The target was the flagellar protein FliJ.

Target sequence: MAPSRAARLAPVVEMAEKAEKTAVMRLGHFQGQVRLAESKLADLENFRLEYQEQWIVRGSSGVSGQWLLGYQGFLAQLGTAIDQQRQSLNWHQNNLNKSREAWQQAFARVEGLRKLVQRYMDEARQLEDKREQKLLDELSQRLPRHDPY

Starting binder sequence: MRRRRRRAREAARFIRLMLRLIRLALEIVDDNEETAAAIARDDDASDDDREQFTESVEIYVGAARGQIRQALQLVRDFLREEERERRRRRRRR

Here is the predicted structure of the unmutated complex.
């Protein structure tokens, strides 16, 4: 007995479902990396605010010229680190976008294959319904007397 | 006397702030090194993506090392200034 068209698609559906699961795992990984990068950027920005607040307090208390030079140099370096962390976040966001697109394509393929399987199953059911009706028609023709009720 | 207590509290707060920066910079270095390793293992990453991120990691690690170095220098300078002030106060007695 030859397998149905729906049964012949089972290994193709299985491979497509496996590929979608892999794409979901990659998407989850890059979502995690974006959240970590956002957290580190926020920590650096909060540190900068606290450092600037401490500078105002120390300036009002009288600090040496060496403190002032150190303050300006440190703020410049911290600003550079914040800008670099923003670039890291952008890189992670681009990879998240790429992984989301890859997942959307894998999901659409699974959905398309599932719809094709359903169509083949519906066609097989319609064929079986026609065979059943033909059998019922043949049985009524073979009855010795037909009762109009 | 009140000025001395206020300066002591301010000094302690500043040192704790610098220690927080050192911990944060070390975390950023670790996270960036972990990300670089993940990209190196990513079969779908292009050669340009790997090269660009490797450059970015070196810059981030360098900036974090600079922040650690600067924080240590600021603490050192603060402790020298506190010692100079203690010497000036003893000479007035």
């Amino acid at each position: 007995m030859a397998p149905s068209r729906a049964a012949r698609l089972a290994p193709v559906v299985e491979m497509a479902e496996k590929a979608e699961k892999t794409a979901v795992m990659r998407l989850g990984h890059f979502q995690g990396q974006v959240r970590l990068a956002e957290s580190k950027l926020a920590d650096l920005e909060n540190f900068r605010l606290e450092y600037q607040e401490q500078w105002i307090v120390r300036g009002s208390s009288g600090v040496s010229g060496q403190w002032l030079l150190g303050y300006q140099g440190f703020l410049a370096q911290l600003g550079t680190a914040i800008d670099q962390q923003r670039q890291s976040l952008n890189w992670h966001q681009n990879n998240l976008n790429k992984s989301r697109e890859a997942w959307q394509q894998a999901f659409a393929r699974v959905e398309g294959l599932r719809k094709l399987v359903q169509r083949y199953m519906d066609e097989a059911r319609q064929l079986e319904d026609k065979r059943e009706q033909k059998l019922l028609d043949e049985l009524s023709q073979r009855l010795p007397r037909h009762d109009p009720y | 006397m009140r000025r001395r207590r206020r300066r002591a509290r301010e000094a302690a707060r500043f040192i704790r702030l610098m220690l927080r920066l050192i911990r944060l910079a070390l975390e950023i270095v670790d996270d960036n090194e972990e990300t670089a390793a993940a990209i190196a293992r990513d079969d779908d990453a292009s050669d340009d993506d790997r090269e660009q991120f490797t450059e970015s990691v070196e810059i981030y690690v360098g900036a974090a090392r600079g922040q650690i170095r600067q924080a240590l220098q600021l603490v050192r300078d603060f402790l020298r200034e506190e010692e100079r002030e203690r010497r000036r106060r003893r000479r007035r007695r």

All structures and outcomes were computed rather than measured, with each edit judged by comparing the predicted interfaces before and after it.

## Variant 1: L24N

L24N, in the binder's first helix, was predicted to be damaging. The leucine had rested against target D43 and L44, and with asparagine the binder could no longer be placed on FliJ with confidence. A small polar amide was probably a poor substitute for a hydrocarbon side chain next to a target leucine. The starting design was kept.

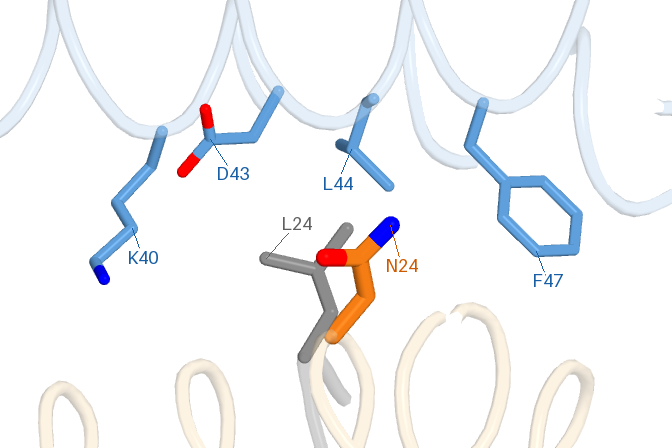
L24N laid onto the earlier design's pose, with the old side chain gray, the new one orange and target K40, D43, L44 and F47 blue. Only one of the repeated predictions is pictured each time, with dashes for its possible hydrogen bonds; the description keeps to bonds found in a majority of the models.

## Variant 2: L21Y

With L21Y, one turn earlier on that helix, the modelled interaction got stronger. Tyrosine kept the leucine's contacts with target F47 and F74 and also reached L44, while binder M18 picked up target F74. The ring seemed to fill this aromatic, hydrophobic patch more completely. This became the best design so far.

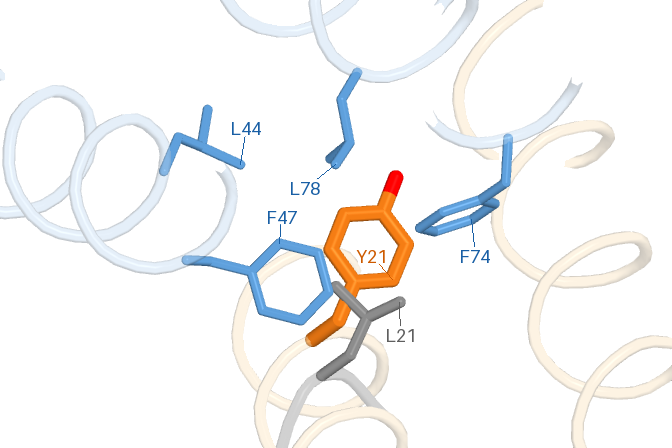
L21Y among target L44, F47, F74 and L78.

## Variant 3: Y21N

Y21N, at the same position, was computed to be strongly unfavorable. Where tyrosine had lain against target L44, F47 and F74, asparagine left no reliable binding arrangement. Both side chains carry a polar group, so the tyrosine's value presumably lay in its size and nonpolar surface. Y21 stayed.

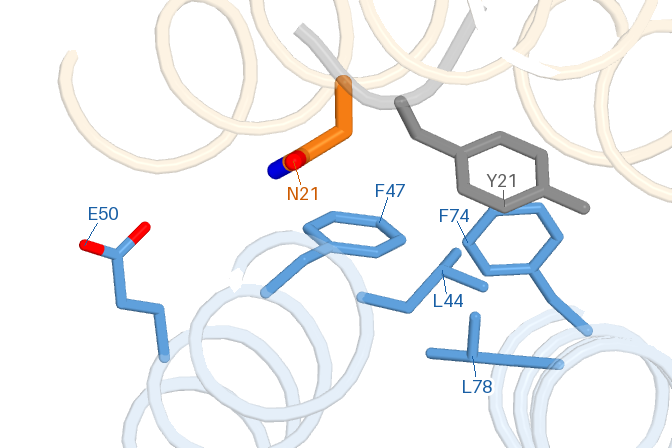
Y21N with target L44, F47, E50, F74 and L78.

## Variant 4: D31L

The variant carrying D31L, further along the first helix, was predicted to bind more tightly. Aspartate had only grazed target K40, whereas leucine settled against target Q33, L36 and A37, with a backbone hydrogen bond to Q33. Binder E27 and D42 also gained packing against target K40 and R26, respectively. Trading a little-used charge for nonpolar contact was the likely benefit, and L31 was carried forward.

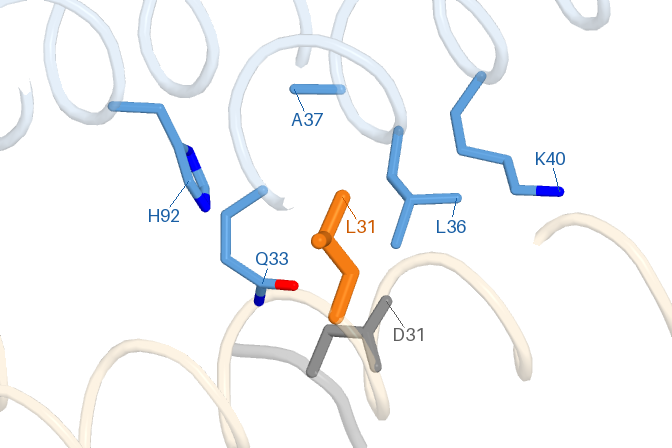
D31L beside target Q33, L36, A37 and K40.

## Variant 5: R20N

R20N, in the first helix, was predicted to be tolerated. The arginine's salt bridge to target E50 disappeared, and asparagine found no lasting partner. That ion pair apparently contributed little, as is common when water competes for both charges. With no gain, the best design so far kept R20.

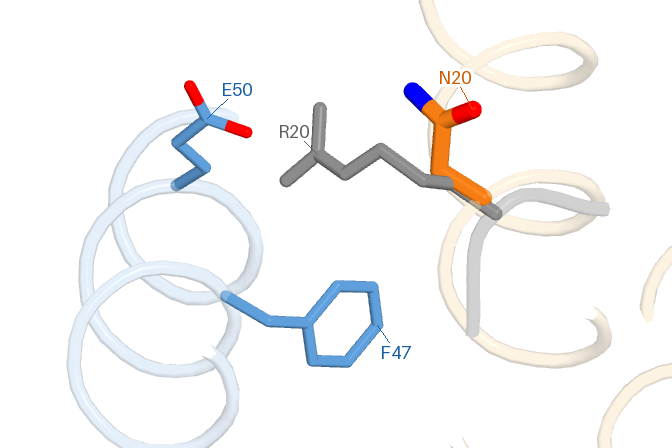
R20N near target F47 and E50.

## Variant 6: T35L

The modelled interaction was essentially unchanged by T35L, late in the first helix. Threonine had hydrogen-bonded to target Q33 and H92 while touching F30, W91 and H92. Leucine lost those bonds and leaned on target H92 and N95, and binder Q52 gained contact with target W91. New packing may have offset the lost polar contacts. The edit was not kept.

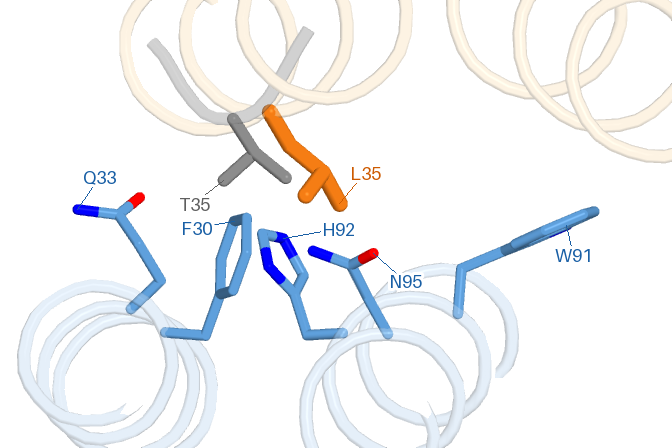
T35L with target F30, Q33, W91, H92 and N95.

## Variant 7: L17K

Placing a charge in the first helix with L17K was computed to be unfavorable. Leucine had covered target F47, E50 and Y51, but lysine held only F47 and formed no salt bridge with E50. Binder L24 also lost contact with target K40. The aromatic surface evidently suited a nonpolar partner better, despite the nearby acid, and L17 remained.

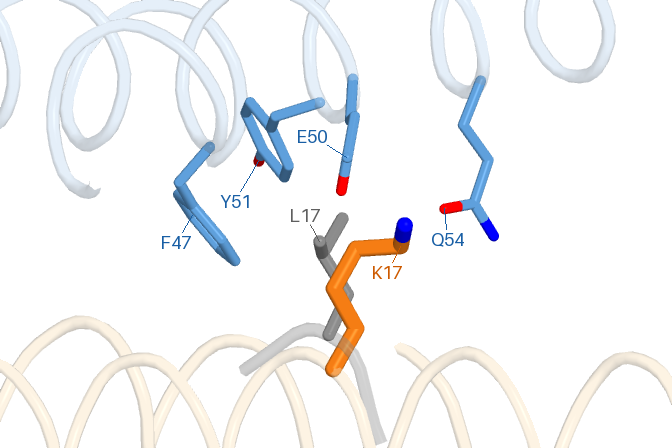
L17K against target F47, E50, Y51 and Q54.

## Variant 8: E10Q

Early in the first helix, E10Q was predicted to be neutral. Glutamate had lain just within reach of target V57 and R58, and glutamine hydrogen-bonded to target S61. Elsewhere, binder D44 gained a salt bridge to target R26, while binder L24 lost its packing with target K40. These exchanges brought no net advantage, so E10 stayed.

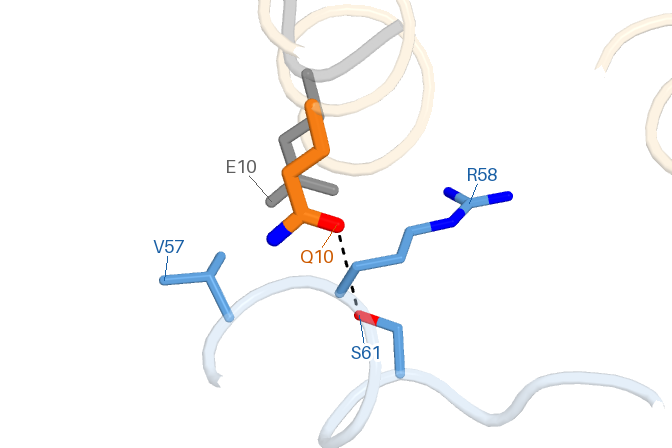
E10Q near target V57, R58 and S61.

## Variant 9: Y21W

With the larger ring of Y21W, the binder was predicted to bind more weakly. Tryptophan retained target F47, F74 and L78 but lost L44. Binder L24 and A71 also came away from target K40 and F74, respectively, although a like-charge approach between binder R7 and target R58 was relieved. The indole may have been too bulky to let its neighbours sit closely. Tyrosine, apparently the better fit, was kept.

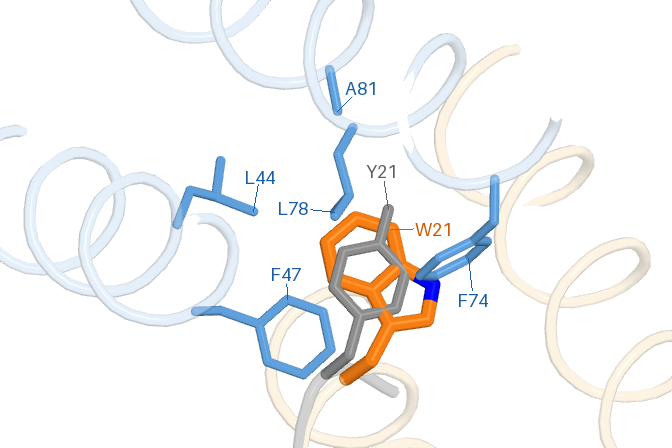
Y21W among target L44, F47, F74, L78 and A81.

## Variant 10: D42A

D42A, in the loop between the binder's helices, left the modelled interaction about as strong as before. Aspartate had lain against target R26 and formed a salt bridge with it, whereas alanine scarcely reached it. Binder L17 gained contact with target Q54. As at binder position 20, a salt bridge looked dispensable, but removing it offered nothing and D42 was retained.

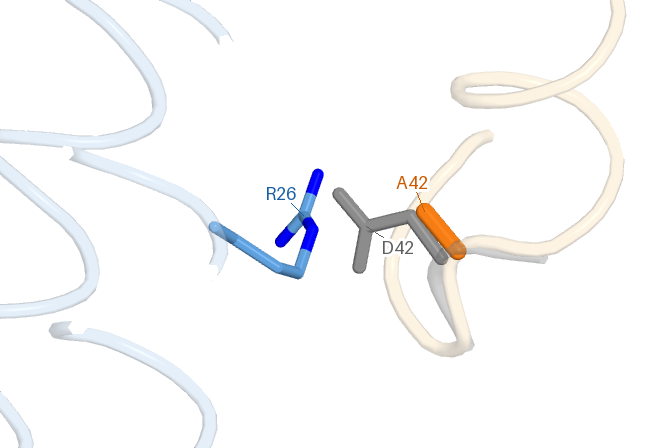
D42A beside target R26.

## Variant 11: A38F

Near the end of the first helix, A38F was predicted to be advantageous. Alanine had touched target H29 and F30, and phenylalanine lay against R26 and H29. Arginine and histidine both offer flat surfaces to an aromatic ring, which plausibly outweighed the costs elsewhere: binder T35 and D42 lost packing with target H92 and R26, binder D49 lost its salt bridge to target K98, and binder E27 drew near the like-charged target D43. F38 joined Y21 and L31 in the best design so far.

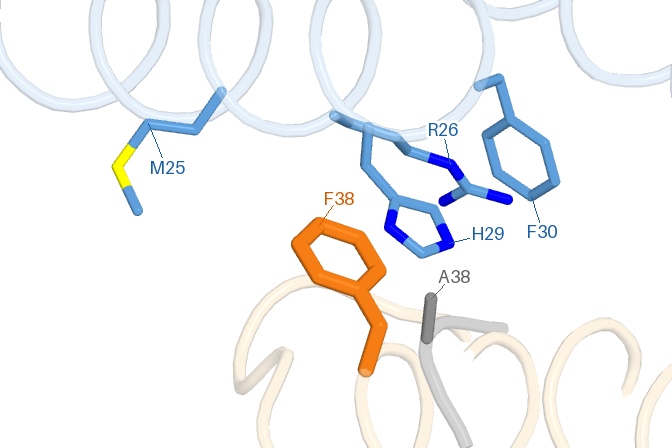
A38F with target M25, R26, H29 and F30.

## Variant 12: N32H

N32H, in the first helix, made no clear difference to predicted binding. Asparagine had only brushed target S88 and H92, while histidine both hydrogen-bonded to S88 and rested against it. Binder F53 and E81, however, lost contact with target N95 and W67, respectively, perhaps cancelling the local gain. The edit was set aside.

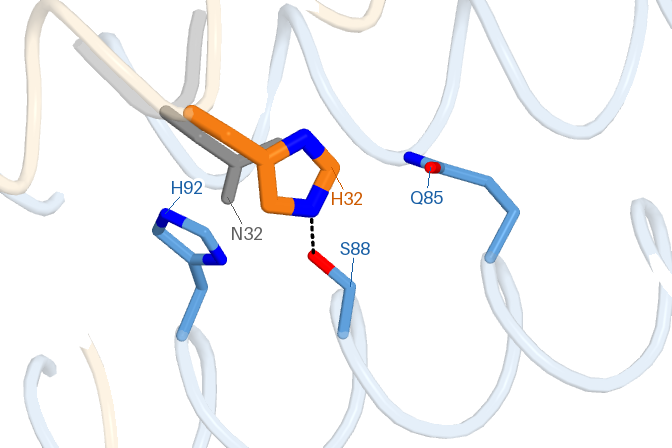
N32H near target Q85, S88 and H92.

## Variant 13: L74D

The modelled interaction got weaker with L74D, in the binder's second helix. Leucine had nestled against target Y51, G70 and F74, but aspartate made only marginal contact with F74 and Q77. Binder M18 and A71 lost target Y51 and F74, and the hydrogen bond from binder E81 to target S64 went too. A new salt bridge between binder E10 and target R58 did not compensate. A short carboxylate was probably ill suited to this aromatic surface, and the leucine stayed.

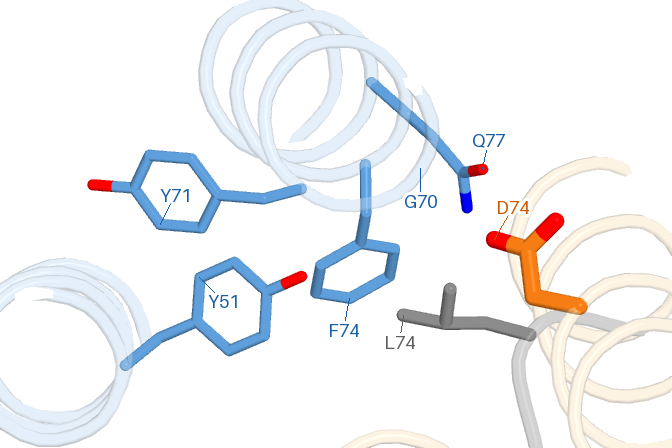
L74D facing target Y51, G70, Y71, F74 and Q77.

## Variant 14: D44N

Removing a loop charge with D44N was predicted to be tolerated. Aspartate had sat against target T22, which asparagine hardly touched, and binder E81 lost its contacts with target S64 and W67. None of these outlying interactions seemed to carry much weight. The binder kept D44.

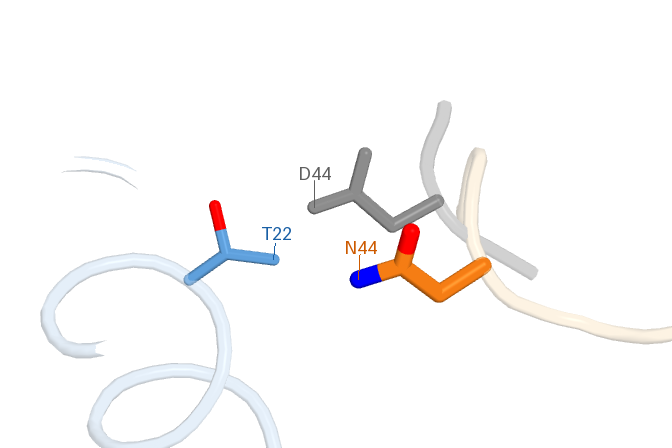
D44N beside target T22.

## Variant 15: E27Q

E27Q, in the first helix, was computed to be neutral. Glutamate had formed a salt bridge with target K40 while lying close to the negative charge of target D43. Glutamine avoided that repulsion and hydrogen-bonded to K40, possibly an even trade. Binder L74 and E81 also lost contact with target Y51 and W67, respectively. The edit was not carried forward.

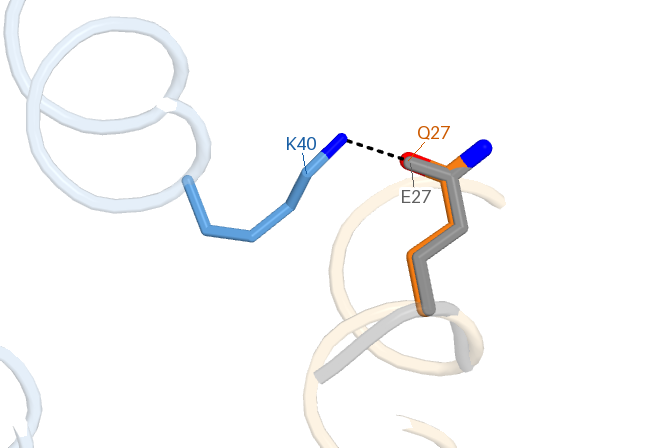
E27Q next to target K40.

## Variant 16: E34T

Predicted binding held steady with E34T, also in the first helix. Glutamate and threonine alike only skimmed target H29 and Q33, so there was probably little to gain or lose. Binder F53 lost contact with target N95 at no evident cost. E34 was left in place.

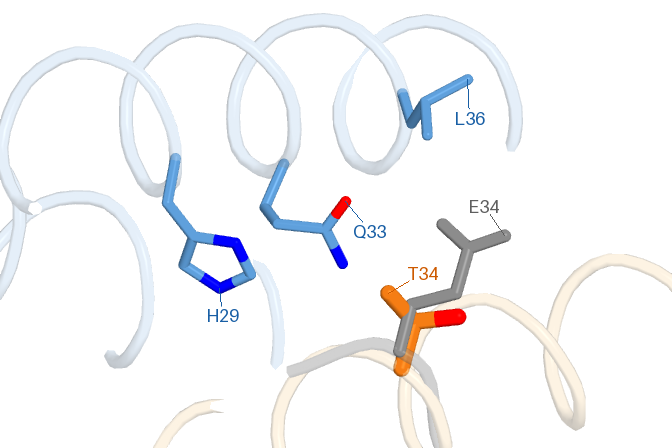
E34T near target H29, Q33 and L36.

## Variant 17: F53M

F53M, in the second helix, was computed to be favorable. Phenylalanine had contacted target F30, W91 and N95, whereas methionine kept only W91. Binder F14, M18 and A71 also lost contact with target Q54, Y51 and F74, respectively. The contacts did not explain the gain, though a flexible thioether might sit more easily against tryptophan than a rigid ring. This variant became the best design so far.

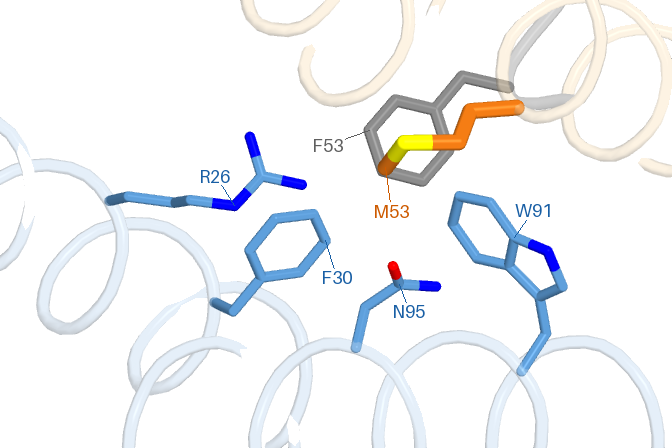
F53M with target R26, F30, W91 and N95.

## Variant 18: Q67N

Shortening a second-helix side chain with Q67N was predicted to be tolerated. Glutamine had rested on target A81, and asparagine fell almost out of reach of A81 and Q84. That contact appeared to matter little, and Q67 was kept.

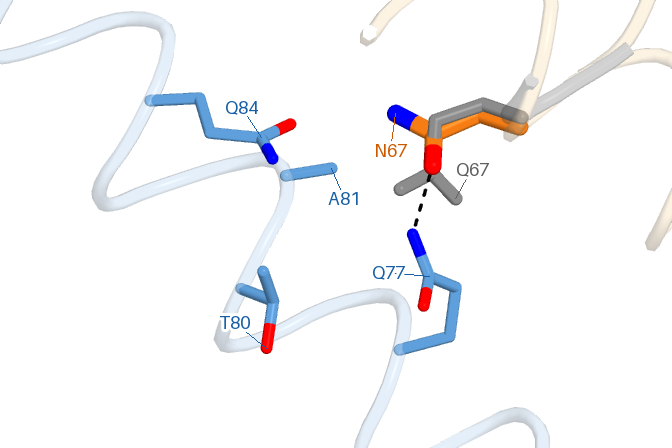
Q67N near target Q77, T80, A81 and Q84.

## The final design

The best design overall combined L21Y, D31L, A38F and F53M. It had a confidently modelled interface and was predicted to bind far more tightly than the starting design.

Final binder sequence: MRRRRRRAREAARFIRLMLRYIRLALEIVDLNEETAAFIARDDDASDDDREQMTESVEIYVGAARGQIRQALQLVRDFLREEERERRRRRRRR

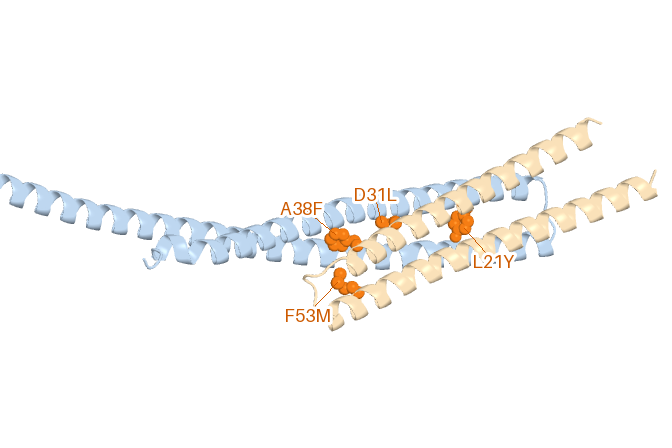
The whole final complex, with FliJ pale blue, the binder pale orange and the side chains that differ from the start as orange spheres.

## What FliJ wanted from a binder

The predictions favored, above all, nonpolar cover for the patch formed by target L44, F47, Y51, F74 and L78. Binder leucines at 17, 24 and 74 supplied it, together with position 21, where tyrosine did better than leucine, tryptophan or asparagine. Further along, they favored leucine at binder 31 against target Q33, L36 and A37, phenylalanine at 38 against target R26 and H29, and methionine over phenylalanine at 53 beside target W91.

Polar contacts were more negotiable. Salt bridges from binder 20, 27 and 42 could each be given up singly with little predicted effect, and new hydrogen bonds from 10 and 32 brought no net gain. The changes to avoid lay over the hydrophobic patch: the predictions disfavored a charge at binder 17 or 74, an oversized ring at 21, and a small polar side chain at 24 or, most severely, at 21.